# Reading an antibody interface through its substitutions

The target is the delta subunit of a bacterial 2-oxoglutarate ferredoxin oxidoreductase: MPKAVVLEKYCKSCRLCVDICPQKIMDISTRSNEKGYFVAACIDQEKCTGCTLCATVCPDVAIEVYK

The starting binder is an antibody Fv: VH: QVQLVQSGAEVKKPGSSVKVSCKASGGSLRKFSISWVRQAPGQGLEWMGWIITIAGFINYAQKFQGRVIITADESSNTAYMELNSLKSEDTAVYYCAKNLTPEDDDPDYFGGIPGLIWGQGTMVTVSS VL: DIVLTQTPLSLPVSLGDQASISCRSSQSLVYGNGRTYLHWYLQKPGQSPKLLIYKVSNRLSGVPDRFSGSGSGTDFTLKISRVEAEDLGVYFCSQEYPGPTITFGAGTKLELK

Predicted starting complex, target first:
Amino acid sequence: MPKAVVLEKYCKSCRLCVDICPQKIMDISTRSNEKGYFVAACIDQEKCTGCTLCATVCPDVAIEVYK
Amino acid sequence: QVQLVQSGAEVKKPGSSVKVSCKASGGSLRKFSISWVRQAPGQGLEWMGWIITIAGFINYAQKFQGRVIITADESSNTAYMELNSLKSEDTAVYYCAKNLTPEDDDPDYFGGIPGLIWGQGTMVTVSS
Amino acid sequence: DIVLTQTPLSLPVSLGDQASISCRSSQSLVYGNGRTYLHWYLQKPGQSPKLLIYKVSNRLSGVPDRFSGSGSGTDFTLKISRVEAEDLGVYFCSQEYPGPTITFGAGTKLELK
């Protein structure tokens, strides 16, 4: 099953992954990392297609996509 | 603290093209998206399209498909909107706008708040 | 495209009045996990729009608590409990669901009687 995983340490809450996701299954969570940023997460992994667009747009290289 | 500064007003003839610039300061274009929105005199707002510059993803509103070209230059930290085959109905103020990010110096932005922060606007007048 | 219909288009008030502005969408704006990306902007004369309220009811930092947003599904309301001179201008609702398209209501001009 495709899966998008956000490496919380690196996320800076820019929302680009949220804006690009064709399935609209990325959003900013309520968890903050040690630097104070609320981190992005996939909110419905069952709908993930593994397209990798979220990882591609992340300026902080915070997202890994598994197929 | 990110500011968007747009190029100056332009007067154009029907059939010509206009290219409006939008320079970001206080933050890198790699870190946010840029939308283009126009407002005809006395009218509402029309979203034209957007770009995510880090990967070059561009979406155009259907109304403008084929006439608008949105680009960005990371080295000058500037986004551009070019509108071709101008008609009098294209007379409007053209805005660039960015998504909110933590760099916009607001504590709420650490949560990546949705919404837009707008440049000052560029008046484009199309008349013969 | 989703159509946002604002009423009224013009709202004459006296300072101190309560003002209420409606935004109605052509389809439900509820998206996965109950999220609704409906926002309110104020455009003062000669200025760019500025965000006031995001995701229906959340005030941006620095926005006075006399502004409140509410609604769900297709019907949304912005209320100003006591209009001040600095509140005059054109109010737009906006949505960014579904997909990449952002749409705006036609605007409501809040003006003095």

Binder residues are marked VH or VL; unmarked residues are the target's. Numbering is sequential along each chain.

Initially, CDR-H2 covers a hydrophobic patch of Leu16, Ile20, Val57 and Pro59. CDR-H3 lies along Ser13 to Arg15 and Gly36 to Phe38, while CDR-L1 meets Lys24, Asp27 and Ile43.

All structures and binding effects here are computed, not measured. Each variant is built on, and compared with, the incumbent: the best design so far, replaced only by a predicted improvement.

## VH Ile52→Tyr and VH Gly111→Tyr

Q: VH Ile52 rests against Leu16, Ile20 and Val57; VH Gly111 grazes Ser13, Ile28 and Phe38. Do tyrosines here reduce affinity?

A: Yes, predicted affinity falls sharply. No reliable pose emerges, so contacts cannot explain it, though either ring might crowd the interface.

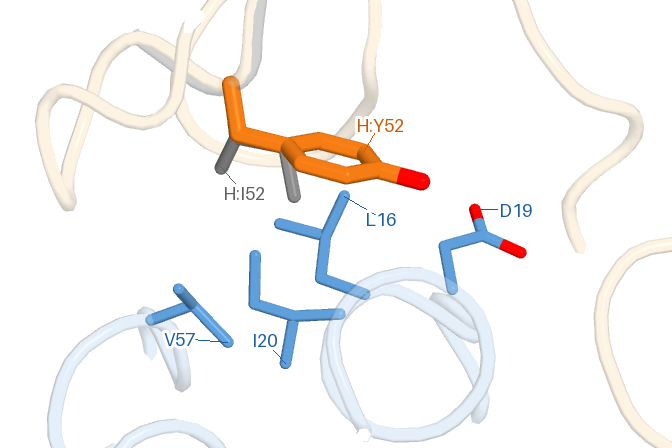
VH Ile52→Tyr (old side chain gray, new orange) with target residues Leu16, Asp19, Ile20 and Val57 (blue). In every panel, a dashed line is a polar contact in that particular model; a bond that most other predictions lack is treated as absent in the text.

## VH Ile54→Val and VH Ile113→Leu

Q: VH Ile54 touches Val57 and Pro59; VH Ile113 brushes Arg15. What's the likely effect of valine and leucine, respectively?

A: A predicted loss in binding. The leucine still brushes Arg15, but the shorter valine misses Pro59, probably explaining the cost.

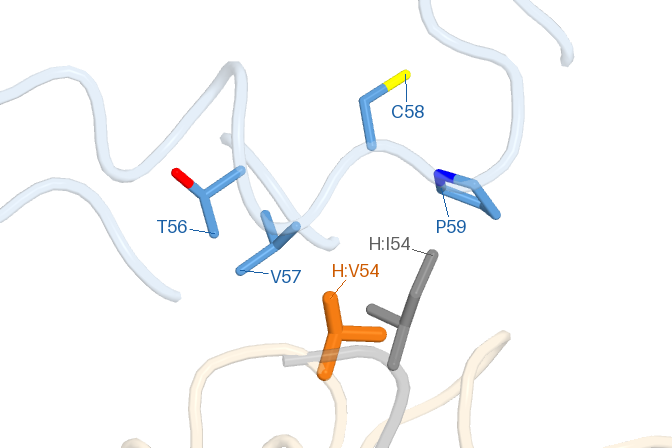
VH Ile54→Val beside Val57 and Pro59.

## VH Asn99→Ile and VH Pro114→Gly

Q: VH Asn99 hydrogen-bonds to Cys14's backbone; VH Pro114 leans on Arg15. Should isoleucine and glycine strengthen or weaken binding?

A: They are predicted to weaken it. Neither holds a contact, and the pose shifts: VH Glu103 reaches Ser13, while VH Phe110 loses its backbone bond to Phe38. Removing a polar anchor and a rigid proline may unsettle the loop.

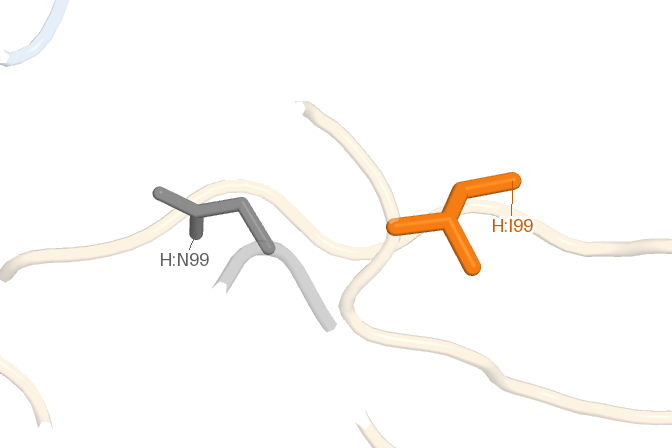
VH Asn99→Ile, with no target residue nearby.

## VH Phe110→Ser and VH Ile113→Leu

Q: VH Phe110 covers Gly36 and Tyr37 and pairs backbones with Phe38; VH Ile113 skims Arg15. With serine and leucine, is binding up, down or flat?

A: Far down, by prediction, with no dependable pose to inspect. The same leucine accompanies a milder loss above, so suspicion falls on serine's lack of hydrophobic bulk.

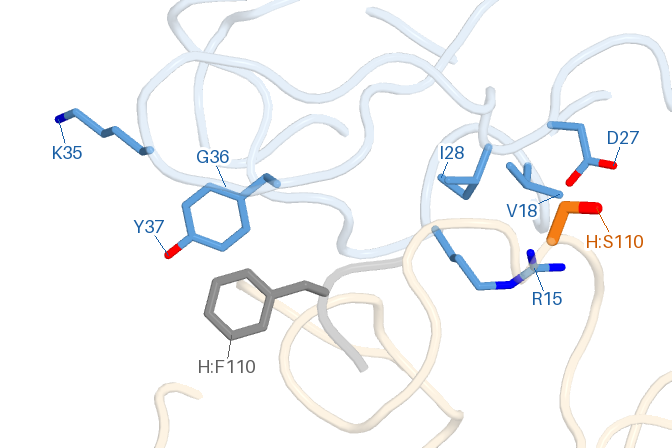
VH Phe110→Ser with Lys35, Gly36 and Tyr37.

## VH Tyr109→Asp and VH Phe110→Tyr

Q: VH Tyr109 just reaches Ser13, while VH Phe110 engages Gly36 through Phe38. Do aspartate and tyrosine weaken the interaction?

A: No, modelled binding is essentially unaffected, and the incumbent stays. Neither new residue holds the target, but a salt bridge from VH Asp105 to Lys12 and packing of VH Trp50 against Ile20 may compensate.

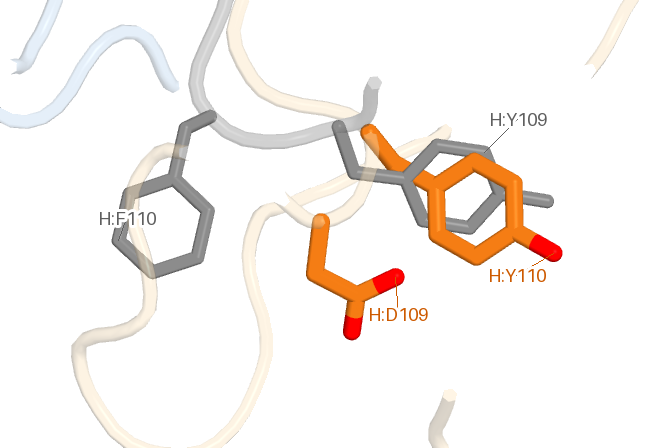
VH Phe110→Tyr and VH Tyr109→Asp, with no target residue nearby.

## VH Gly111→Ile and VL Arg35→Lys

Q: VH Gly111 lightly touches Ser13, Ile28 and Phe38; VL Arg35 forms a salt bridge with Asp27. Do isoleucine and lysine reduce affinity?

A: Yes, computed affinity drops steeply, leaving no trustworthy pose. Lysine keeps the charge, and both bulky replacements of VH Gly111 accompany large losses, suggesting that position needs glycine's smallness or flexibility.

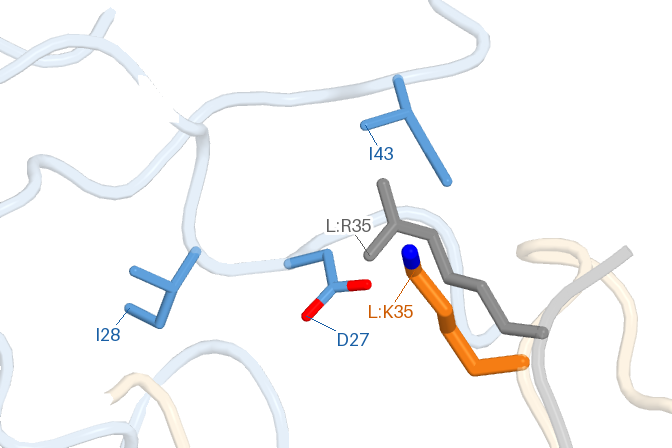
VL Arg35→Lys with Asp27, Ile28 and Ile43.

## VH Asn99→Arg and VH Phe110→Leu

Q: VH Asn99 bonds to Cys14's backbone; VH Phe110 lies along Gly36 to Phe38. What's the likely effect of arginine and leucine?

A: A predicted gain in binding, and this variant becomes the incumbent. The arginine forms a salt bridge with Asp19 and lies against Arg15 despite their like charges. The leucine preserves phenylalanine's contacts and adds a backbone bond to Ser13. VL Tyr97 now engages Val18 and Asp19, and acidic VL Glu96 no longer sits close to Asp19. Better charge pairing there plausibly helps.

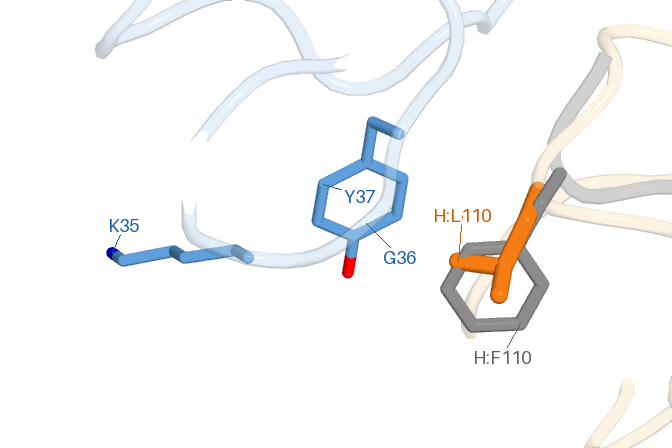
VH Phe110→Leu beside Lys35, Gly36 and Tyr37.

## VH Lys31→Val and VH Arg99→Asn

Q: VH Lys31 touches Pro59; VH Arg99 meets Arg15 and Asp19. Should valine and the original asparagine strengthen or weaken binding?

A: They are predicted to weaken it. Valine keeps Pro59 and asparagine regains Cys14, but the Asp19 bridge and VL Tyr97's contacts disappear. That points to the arginine's value without isolating it.

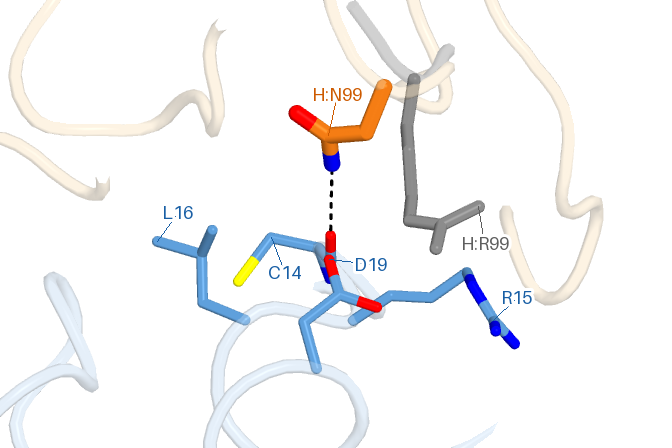
VH Arg99→Asn with Cys14, Arg15 and Asp19.

## VH Phe57→Tyr and VL Tyr97→Leu

Q: VH Phe57 nestles against Ile20, Leu53 and Val57; VL Tyr97 touches Val18 and hydrogen-bonds to Asp19. With tyrosine and leucine, is binding up, down or flat?

A: Down, in the model. VH Tyr57 keeps its partners, whereas VL Leu97 merely grazes Lys24. Losing Val18 and Asp19, along with some CDR-H3 packing, seems the likelier cause.

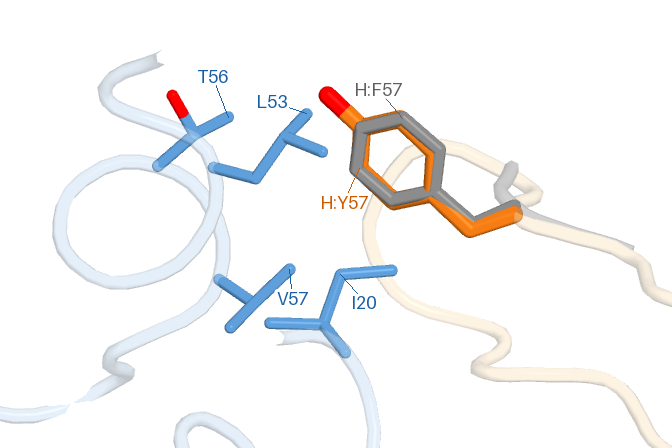
VH Phe57→Tyr beside Ile20, Leu53 and Val57.

## VH Ile58→Thr and VH Leu100→Ile

Q: Neither VH Ile58 nor VH Leu100 consistently touches the target. Do threonine and isoleucine weaken the interaction?

A: No, the modelled interaction tightens, and both substitutions carry forward. Neither makes a lasting contact. VL Tyr37 gains packing against Asp27 and VH Leu110 loses its Ser13 bond, which leaves the gain unexplained.

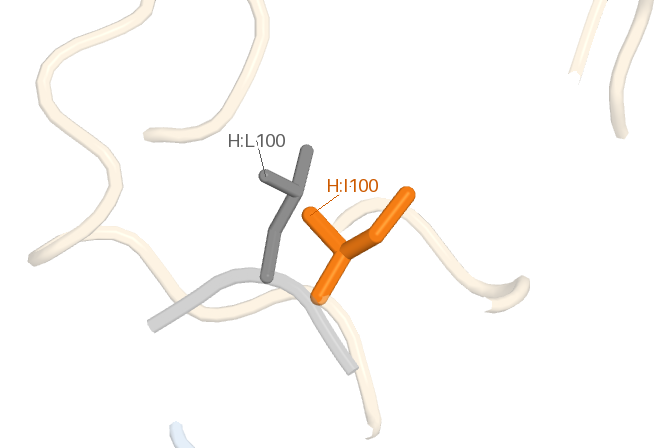
VH Leu100→Ile, with no target residue nearby.

## VH Pro114→Gly and VL Tyr31→Arg

Q: VH Pro114 rests on Arg15; VL Tyr31 bonds to the Lys24 and Met26 backbones and lies against Lys24, Asp27 and Ile43. Do glycine and arginine reduce affinity?

A: Yes, predicted affinity decreases. Arginine keeps the backbone bonds and trades some packing for an Asp27 salt bridge. Glycine scarcely reaches Arg15, and its flexibility may be the liability.

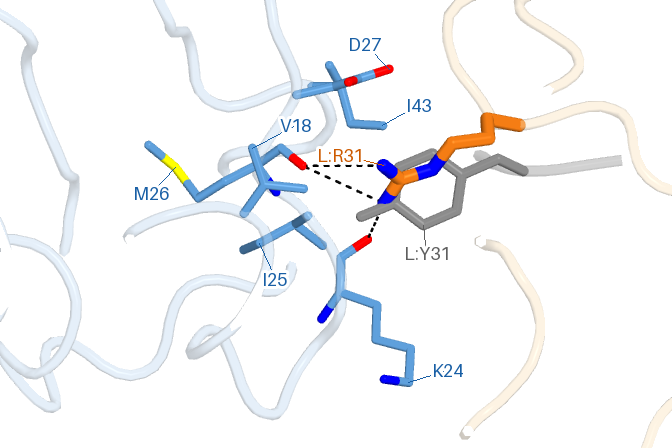
VL Tyr31→Arg with Lys24, Met26, Asp27 and Ile43.

## VH Arg99→Gln and VL Tyr31→Glu

Q: VH Arg99 pairs with Asp19 and touches Arg15; VL Tyr31 holds Lys24, Met26, Asp27 and Ile43. What's the likely effect of glutamine and glutamate?

A: A large predicted loss in binding. Glutamine retains Arg15 but cannot form the salt bridge. Glutamate disengages, perhaps repelled by Asp27, and neighbouring CDR-L1 contacts rearrange.

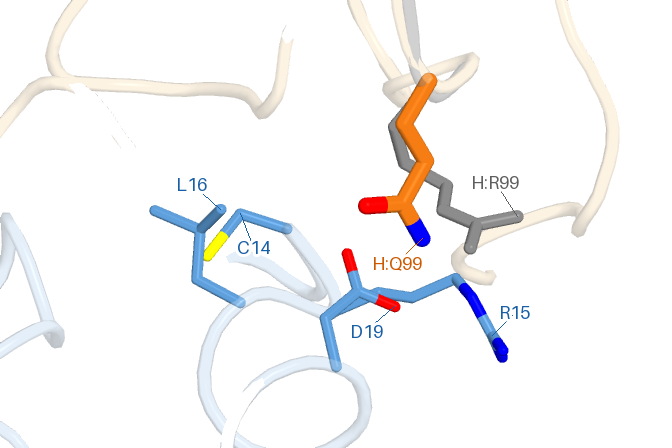
VH Arg99→Gln with Cys14, Arg15 and Asp19.

## VH Leu110→Ile and VL Asn33→Glu

Q: VH Leu110 contacts Tyr37; VL Asn33 hydrogen-bonds to Asp27 and touches Ile43. Should isoleucine and glutamate strengthen or weaken binding?

A: They are expected to weaken it. Isoleucine reaches both Gly36 and Tyr37, but glutamate loses asparagine's contacts. Again, an acid near Asp27 looks unsuitable.

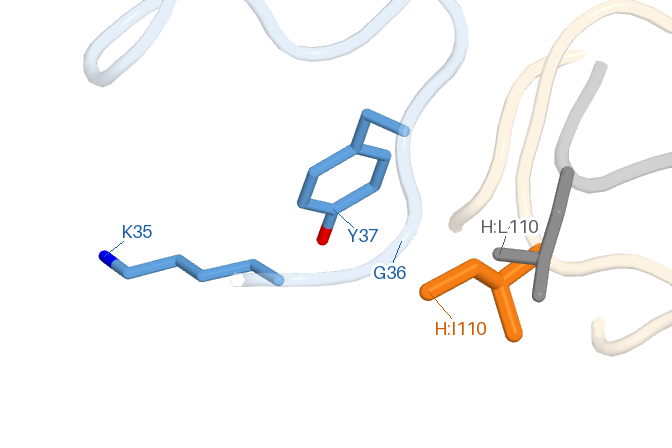
VH Leu110→Ile beside Lys35, Gly36 and Tyr37.

## VH Lys31→Arg and VL Tyr31→Arg

Q: VH Lys31 now only skims Cys14, Leu16 and Pro59; VL Tyr31 bonds to the Lys24 and Met26 backbones beside Asp27. With two arginines, is binding up, down or flat?

A: Up, by prediction, giving a new incumbent. VH Arg31 forms a salt bridge with Asp60, and VL Arg31 forms one with Asp27 while keeping the backbone bonds. Either may help. The earlier loss with VL Arg31 now looks more attributable to VH Pro114→Gly.

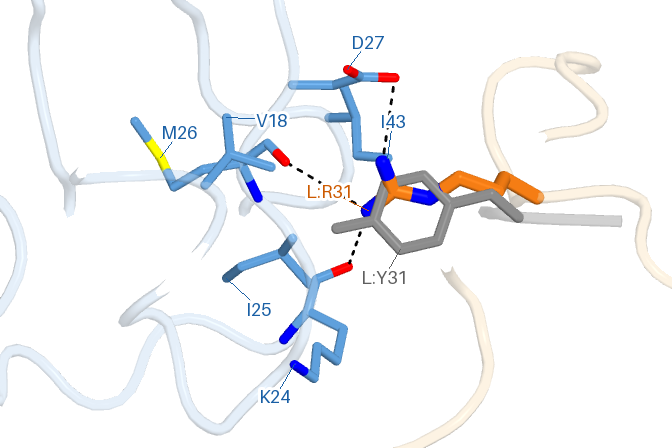
VL Tyr31→Arg with Lys24, Met26 and Asp27.

## VH Pro114→Gly and VL Gly32→Asn

Q: VH Pro114 now just brushes Arg15; VL Gly32 has no stable partner. Do glycine and asparagine weaken the interaction?

A: Yes, the computed interaction weakens, although asparagine reaches Ile43 and glycine still brushes Arg15. Contacts don't explain this, but every variant lacking this proline fares worse, suggesting it shapes the loop.

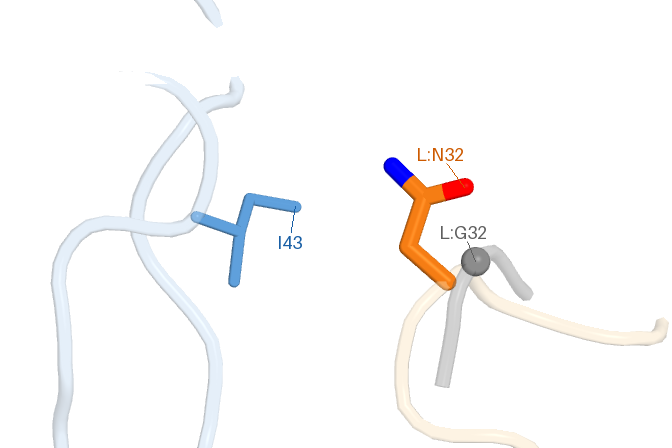
VL Gly32→Asn beside Ile43.

## VL Gly32→Asn and VL Arg35→Asn

Q: VL Gly32 makes no lasting contact; VL Arg35 bridges to Asp27 and bonds to Ile28's backbone. Do two asparagines reduce affinity?

A: No, predicted affinity seems steady, and the incumbent remains. VL Asn32 hydrogen-bonds to Asp44, VL Asn35 to Asp27 and VL Tyr37 to Arg15, perhaps offsetting the lost salt bridge.

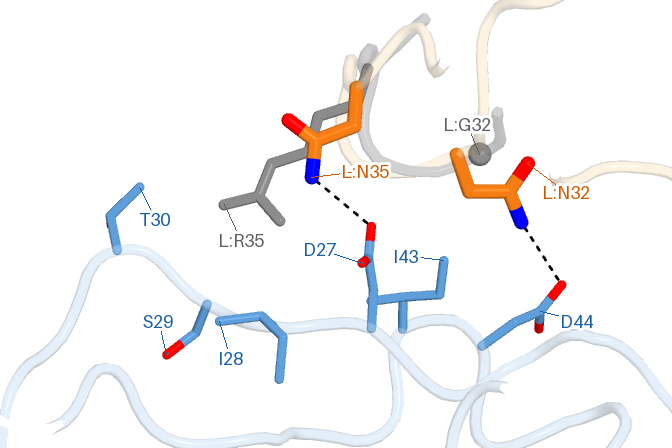
VL Arg35→Asn and VL Gly32→Asn with Asp27, Ile28 and Asp44.

## VH Ile52→Met and VH Ile54→Leu

Q: These two isoleucines together cover Leu16, Ile20, Val57 and Pro59. What's the likely effect of methionine and leucine?

A: A predicted loss in binding. Methionine additionally touches Asp19, but VH Ser33 loses its hydrogen bond there, and VH Thr101 leaves Cys14. Leucine, like valine earlier, misses Pro59. Shape apparently matters alongside hydrophobicity.

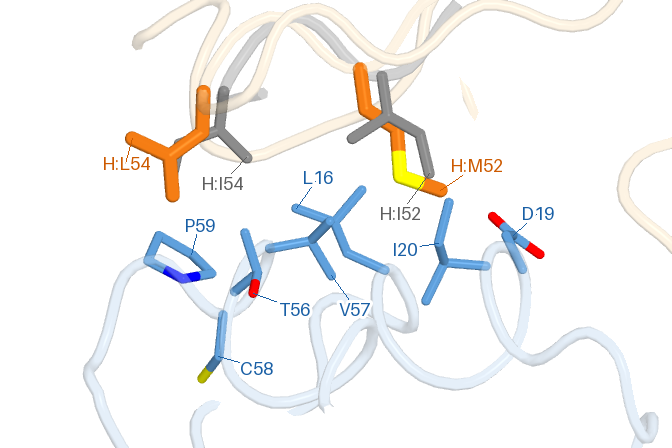
VH Ile52→Met and VH Ile54→Leu with Leu16, Asp19, Ile20, Val57 and Pro59.

## What this target wants

The best design, predicted to bind far better than the start through a confidently modelled interface, is: VH: QVQLVQSGAEVKKPGSSVKVSCKASGGSLRRFSISWVRQAPGQGLEWMGWIITIAGFTNYAQKFQGRVIITADESSNTAYMELNSLKSEDTAVYYCAKRITPEDDDPDYLGGIPGLIWGQGTMVTVSS VL: DIVLTQTPLSLPVSLGDQASISCRSSQSLVRGNGRTYLHWYLQKPGQSPKLLIYKVSNRLSGVPDRFSGSGSGTDFTLKISRVEAEDLGVYFCSQEYPGPTITFGAGTKLELK

It carries VH Lys31→Arg, VH Ile58→Thr, VH Asn99→Arg, VH Leu100→Ile, VH Phe110→Leu and VL Tyr31→Arg. They arrive in pairs, so individual credit is uncertain.

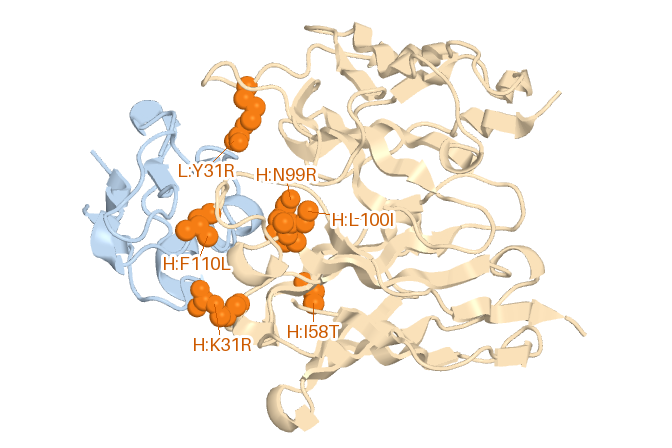
The final complex, with the target pale blue, the binder pale orange and substituted side chains as orange spheres.

The predictions favor arginines facing the target's aspartates: VH Arg99 at Asp19, VH Arg31 at Asp60 and VL Arg31 at Asp27, supported by hydrogen-bond donors at VL positions 33, 35 and 37. They favor closely fitted hydrophobic side chains, with VH Ile52, VH Ile54 and VH Phe57 over the patch around Ile20 and Val57, VH Leu110 against Gly36 and Tyr37, and the ring of VL Tyr97 against Val18.

They argue against acids near Asp27, bulk in place of VH Gly111, a small polar residue at VH position 110, glycine in place of VH Pro114, and replacements for VH Ile54 that give up Pro59.